The binder covers a patch on a bacterial VapC family toxin, from a type II toxin-antitoxin system, where helices with exposed hydrophobic side chains meet loops that offer backbone hydrogen bonds. The binder is a nanobody, numbered sequentially rather than by an antibody scheme.

Target: MRYLLDTHTLLWWIDGQPLSEEANKVLEDFGNDVLVSVVSRWEISIKESKGRLQPPSDLPELIADSGFDVLPVRWAHARRISELPPHHLDPFDRMLVAQAMEESCVILSRDPHLGAYDVDVVRA

Starting binder: QLQLVESGGGLVQAGGSLRLSCTASGSVSLWGWFRQGPGKEREFVAYILINLGRTYYADSVKGRFTISRDNAKNTLYLQMNSLKSEDTAVYYCAASRSLIEGFNVWGKGTRVTVSS

The two are predicted to dock like this:
């Protein structure tokens, strides 16, 4: 099964914060493909530029060492955003939803607003 | 309330070494050092992600500074070797219980002066 972490779920994983039992089962199963979007790196960069976050400088290596893969933004992901219902304005969430639809991923997140889209969500 | 207390600052000659300590009153998720030189903005030095045990350094200190901790004493160390006059600063211990919140607890700082 393919899973896509949202930005908060990635950061909670790095922190070692408690995740849901279901999310832990997903992340512990090496048969799953777990993806981190470049969009999450972009969102982190915005917080970093405001002095609100000091991200690990080796984030790509950290992601790989965790058994996760990086999902780049492709033209098809960006185009699909125009087809999304106007449920909310956060462009990072809208891109993650578009990517999840295009790549057939289940999203790991605690954001209740994602339930409004036609995507599968596992509570993180 | 999480509190951080630094110690170990002082005067040292260029090329010398100094070890800073920071004791925390509670548990933390990230823990590190920043510094502020005369007339400069506060800058990142080093930090450790407690859960993963991974360490990160500013380019200006890589190979010269080493961050480490003692869990039993709940104490963070910064070993500073091959000191340069540019390392002269007030060094601040900083921490957080959550990476998402960034460094949000700060010590009062300890002064390091590197003489030529």
């Amino acid at each position: 099964m393919r899973y896509l972490l949202d930005t908060h779920t990635l950061l909670w994983w790095i922190d070692g914060q408690p995740l849901s039992e279901e999310a832990n089962k997903v992340l512990e199963d090496f048969g799953n493909d777990v993806l981190v979007s470049v969009v999450s790196r972009w969102e982190i960069s915005i917080k970093e530029s405001k002095g609100r976050l000091q991200p690990p400088s080796d984030l790509p290596e950290l992601i790989a060492d965790s058994g996760f893969d990086v999902l780049p933004v492709r033209w098809a992901h960006a185009r699909r955003i125009s087809e999304l219902p106007p449920h909310h304005l956060d462009p990072f969430d809208r891109m993650l939803v578009a990517q999840a639809m295009e790549e057939s991923c289940v999203i790991l997140s605690r954001d209740p607003h994602l339930g409004a889209y036609d995507v599968d969500v596992v509570r993180a | 309330q999480l509190q951080l207390v630094e110690s170990g600052g002082g005067l040292v000659q260029a090329g010398g070494s100094l070890r800073l300590s920071c004791t925390a009153s509670g548990s933390v998720s990230l823990w590190g050092w920043f510094r502020q030189g005369p007339g400069k903005e506060r800058e990142f030095v080093a930090y450790i992600l407690i859960n993963l045990g991974r360490t990160y350094y500013a380019d200006s200190v890589k190979g010269r500074f080493t961050i480490s901790r003692d869990n039993a004493k709940n104490t963070l160390y910064l070993q500073m070797n091959s000191l340069k006059s540019e390392d002269t600063a007030v060094y601040y211990c900083a921490a957080s219980r959550s990476l998402i919140e960034g460094f949000n607890v700060w010590g009062k700082g300890t002064r390091v002066t590197v003489s030529s």

The target's helices contribute H8, L11, W12, I14, D15 and L62, and its loops contribute G16, Q17 and the stretch from R52 to D58. All structures and binding changes here are computed, not measured at the bench. Each design is compared with the parent sequence, the best one so far.

## Design 1: L52V

Binder L52 rests against target I14 and L62. When L52V is modeled, the complex is essentially unaffected, and the parent sequence stays. The shorter valine only grazes both residues, suggesting that close packing here is dispensable.

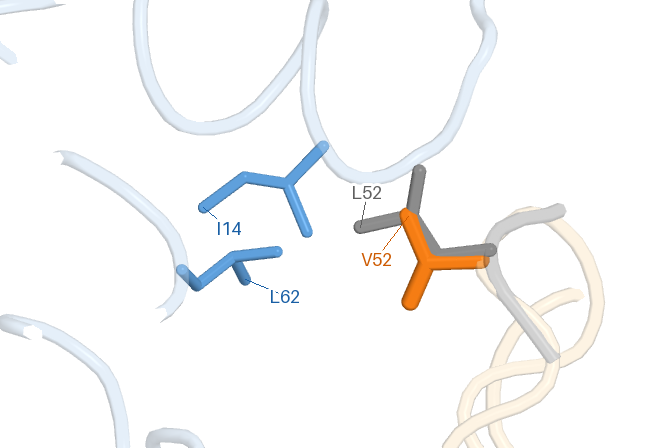
L52V beside target I14 and L62, with the old side chain gray, the new one orange and target residues blue. In every panel, a dashed line is a polar contact in that particular model; some don't hold up in repeat predictions, and the text doesn't count them.

## Design 2: L49V

Binder L49 lies against target I14. With L49V, predicted affinity is far lower. No reliable complex emerges, but valine may be too short to cover that hydrophobic side chain.

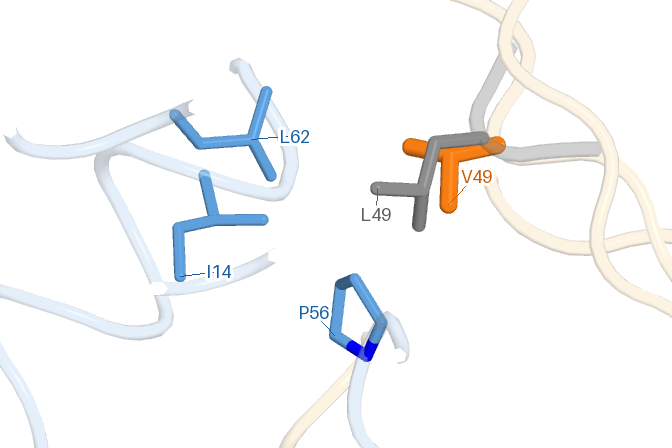
L49V near target I14, P56 and L62.

## Design 3: Y47H/G102Y

Binder Y47 contacts target Q54 and hydrogen-bonds to the backbone of Q54 and P55, while binder G102 skims target R52 and L53. This variant's predicted grip is far looser than before. Its placement is uncertain, and either lost hydrogen bonds or crowding by the new tyrosine could be responsible.

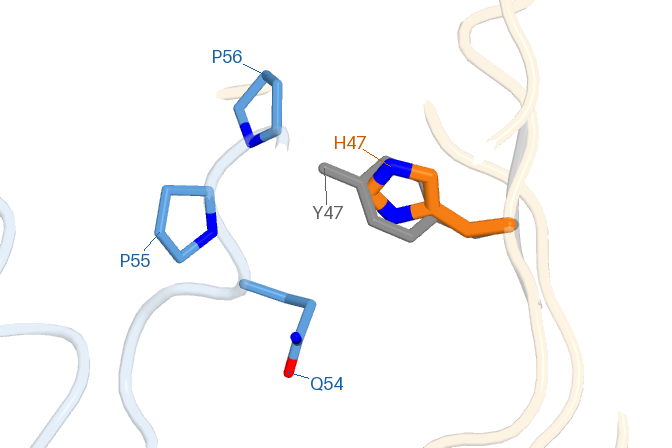
Y47H, overlaid on the parent's pose, with target Q54, P55 and P56.

## Design 4: Y47P

Here binder Y47, which holds the target loop at Q54 and P55, is replaced alone. If you make Y47P, predicted binding drops sharply. No convincing pose results. Proline lacks tyrosine's ring size and hydroxyl, and may also distort the nanobody's strand.

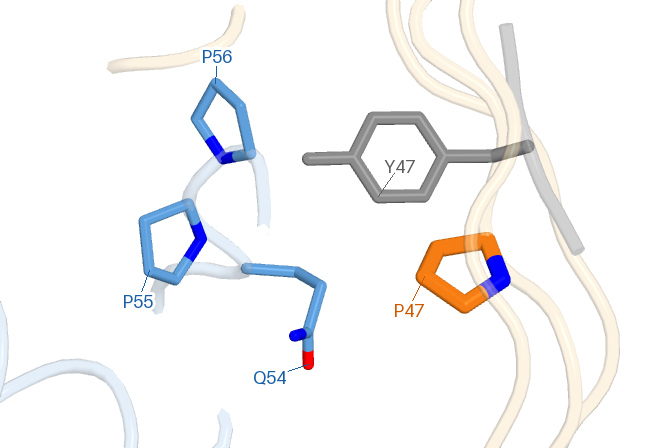
Y47P beside target Q54, P55 and P56.

## Design 5: L52W/I100A

Binder L52 touches target I14 and L62, and binder I100 touches target H8, L11 and W12. Given L52W/I100A, the binder is predicted to bind better, so this becomes the parent sequence. W52 keeps both contacts and adds a hydrogen bond to the target I14 backbone, while A100 retains only L11. Binder L99 also shifts from target L53 to P56. The new bond may help, but neither replacement can be credited separately.

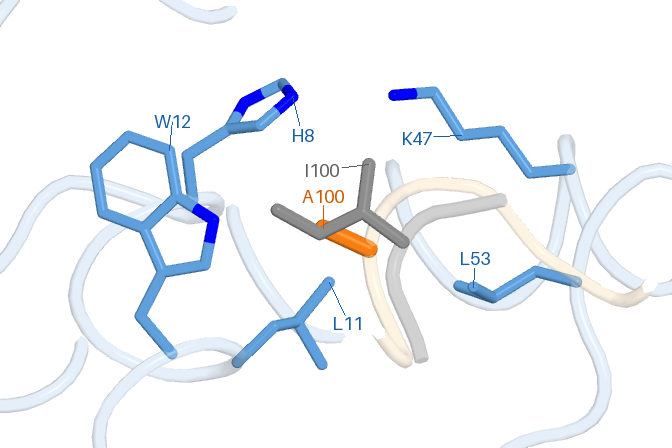
I100A with target H8, L11 and W12.

## Design 6: S98R

Binder S98 now only brushes target W12, D15 and Q17. Versus the parent sequence, S98R is predicted to be a much weaker binder. Its contacts cannot be assigned, though arginine may be too large for this spot.

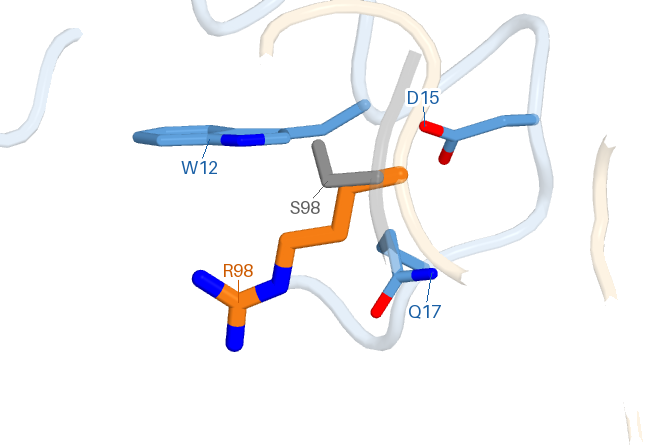
S98R among target W12, D15 and Q17.

## Design 7: L30K

Binder L30 makes no consistent contact with the target. When L30K is modeled, the complex is strongly destabilized. There is no dependable pose, and contacts do not explain the loss. A charge here might disturb the nanobody's own packing.

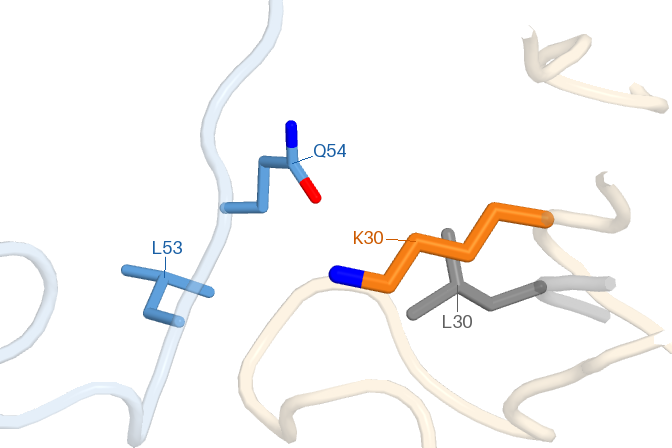
L30K with target L53 and Q54.

## Design 8: N51I/L99H

Binder N51 touches target D15 and G16. Binder L99 sits among target L11, I14, D15 and P56, its backbone hydrogen-bonded to D15. The variant's predicted affinity is far lower. The binder cannot be placed reliably. Polar histidine may suit this largely hydrophobic site poorly, although N51I could also contribute.

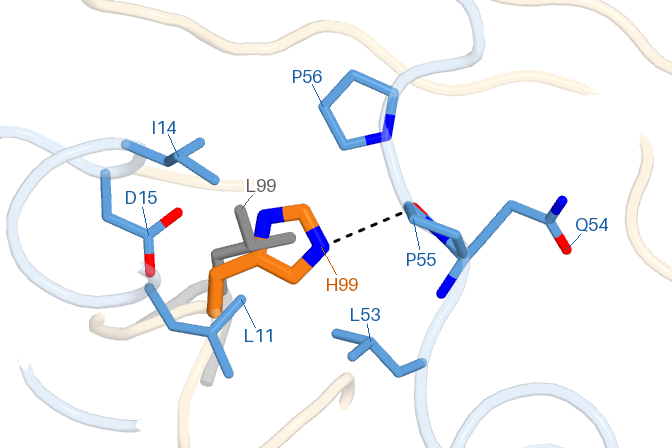
L99H among target L11, I14, D15 and P56.

## Design 9: W52Y/A100I

Binder W52 contacts target I14 and L62 and bonds to the I14 backbone, while binder A100 touches target L11. This variant's modeled grip is much looser, and no clear pose emerges. Since the starting binder accommodates I100, suspicion falls on Y52 or on the pairing.

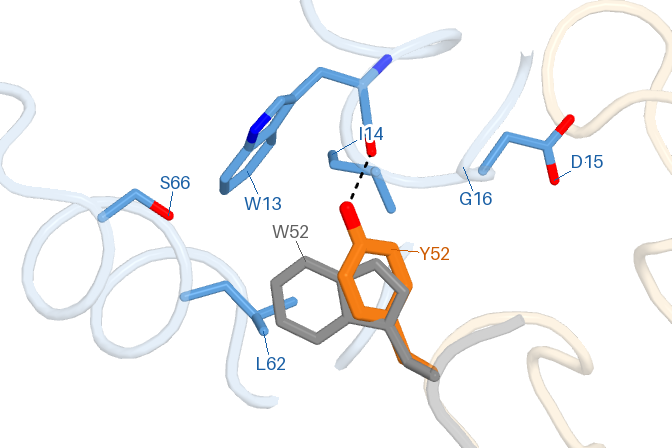
W52Y near target I14, D15 and L62.

## Design 10: L30V/W52G

Binder L30 has no stable target partner, whereas W52 engages target I14 and L62. If you make L30V/W52G, predicted binding goes up, and both replacements carry forward. Neither new residue touches the target steadily, so contacts leave the gain unexplained. The tryptophan is apparently not essential.

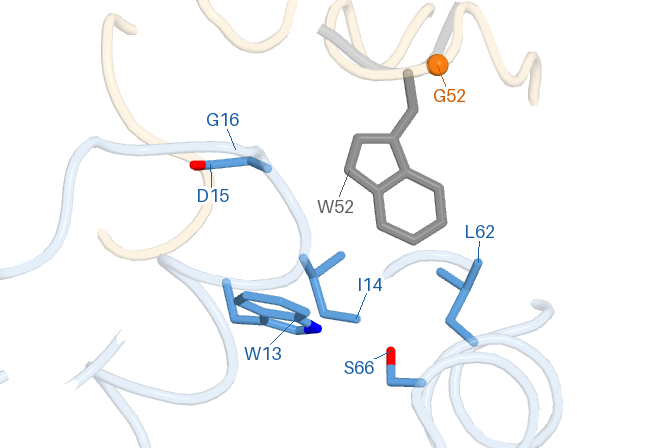
W52G near target I14, D15 and L62.

## Design 11: S29R/R97Y

Binder S29 and the backbone of binder R97 both hydrogen-bond to target Q17. Given S29R/R97Y, the binder is expected to bind about as well as before, and the parent sequence stands. R29 lies against Q17 and bonds to the target G16 backbone, perhaps an even trade. Y97 keeps the backbone bond, which needs no particular side chain.

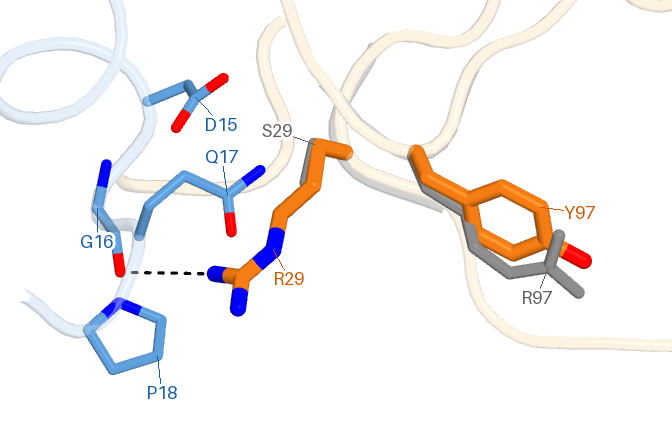
S29R/R97Y around target G16 and Q17.

## Design 12: G52V

Binder G52 has no lasting target contact. Versus the parent sequence, G52V is predicted to be the stronger binder, and it takes over as parent. Valine lightly touches target I14, D15 and G16. Binder S98 gains contact with target Q17, and binder L99 with target L53. Meanwhile, binder N51 loses its bond to target I14 and its packing against D15, and binder R54 loses its salt bridge to target D58. Valine may help by stiffening the loop.

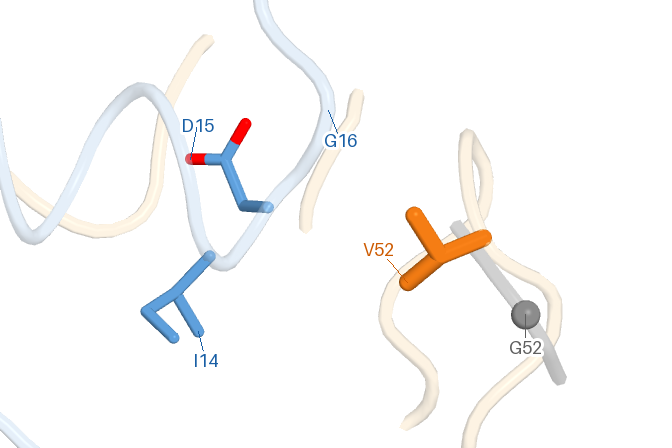
G52V beside target I14, D15 and G16.

## Design 13: Y56I

Binder Y56 lies across target P56 and D58 and hydrogen-bonds to D58. When Y56I is modeled, the complex is destabilized. Isoleucine keeps only the P56 contact. Losing tyrosine's hold on D58 is the likely cost, even though binder R54 regains its salt bridge there.

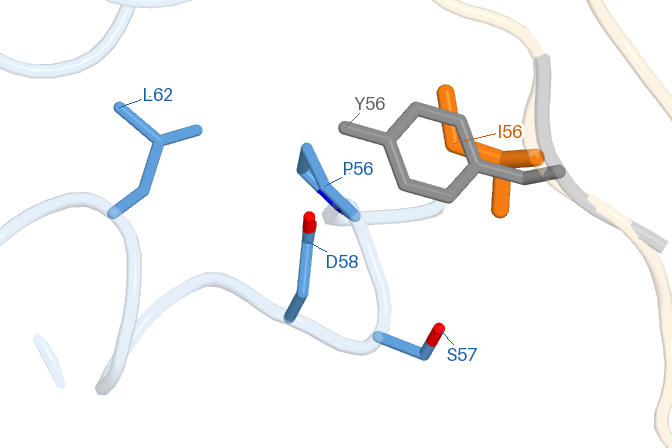
Y56I with target P56, S57 and D58.

## Design 14: L99R/A100L

Binder L99 nestles among target L11, D15, L53 and P56, and binder A100 meets L11. Predicted affinity for L99R/A100L is far lower. No trustworthy pose remains. Burying a charge is a plausible cause, but the larger residue at binder position 100 may share the blame.

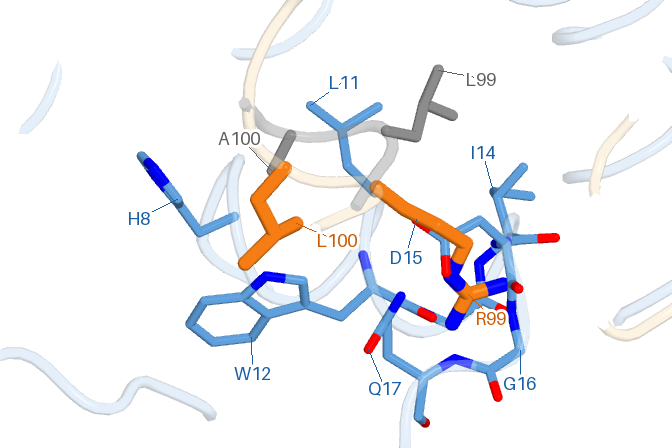
L99R/A100L, overlaid on the parent's pose, with target H8, L11, W12 and D15.

## Design 15: A100D

Binder A100 touches only target L11. The A100D variant's predicted grip is about as tight as before, so alanine stays. Aspartate keeps that contact, reaches target H8 and hydrogen-bonds to it. The bond may merely repay the cost of stripping water from a carboxylate.

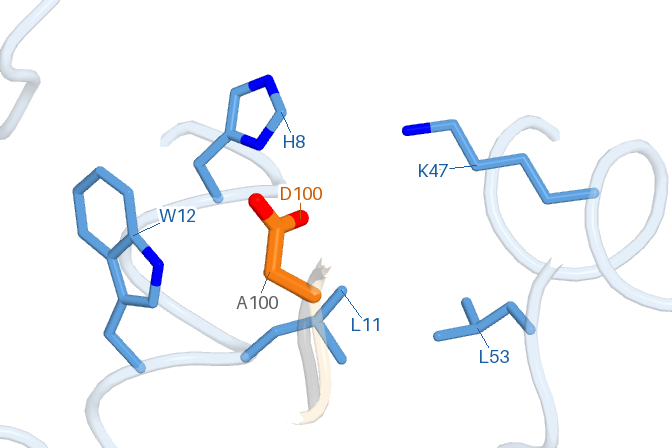
A100D with target H8, L11 and W12.

## Design 16: L99H/A100F

Binder L99 and A100 both contact target L11, and L99 also reaches target D15, L53 and P56. If you make L99H/A100F, predicted binding falls steeply. The complex is again poorly defined. This fits a need for leucine at 99, although phenylalanine's bulk could also interfere.

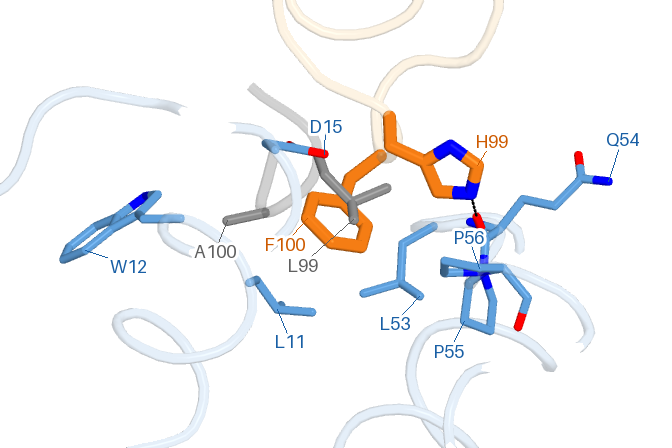
L99H/A100F among target L11, W12, L53 and P56.

## Design 17: Y56W

Binder Y56 covers target P56 and D58, hydrogen-bonding to the latter. Given Y56W, the binder is expected to bind far worse. Tryptophan makes the same kinds of contact with the same residues, so these do not explain the loss. Its larger ring may fit less comfortably.

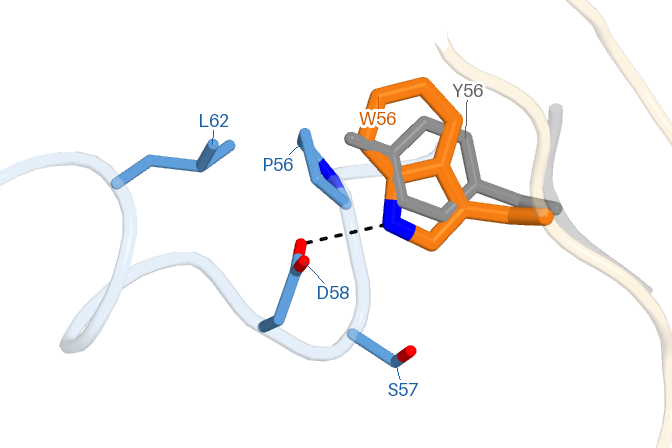
Y56W with target P56, S57 and D58.

## What the target wants

The best-ranked sequence is design 12, which differs from the start by L30V/L52V/I100A and is predicted to bind far better, with a confidently modeled interface.

Final binder: QLQLVESGGGLVQAGGSLRLSCTASGSVSVWGWFRQGPGKEREFVAYILINVGRTYYADSVKGRFTISRDNAKNTLYLQMNSLKSEDTAVYYCAASRSLAEGFNVWGKGTRVTVSS

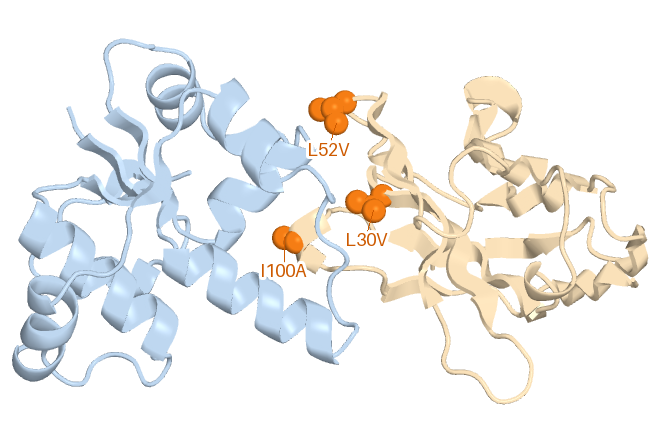
The final complex, with the target pale blue, the binder pale orange and the L30V/L52V/I100A side chains as orange spheres.

The predictions favor a hydrophobic center flanked by hydrogen bonds. Binder L99 bridges target L11, L53 and P56 while its backbone bonds to D15. Every design with a polar residue at 99 fares badly, though each carries a second replacement. Along the target loop, tyrosine is favored at binder position 47, bonding to the Q54 backbone, and at binder position 56, bonding to D58. Binder F44 and F103 also lie against target Q54, and leucine is preferred to valine at binder position 49.

Other binder positions allow more freedom. The best combination has compact side chains, valine at 30 and 52 and alanine at 100, although L52V alone is neutral. New polar contacts from 29 or 100 bring no clear predicted gain. The predictions argue against lysine at 30, arginine at 98, proline at 47, and isoleucine or tryptophan at 56.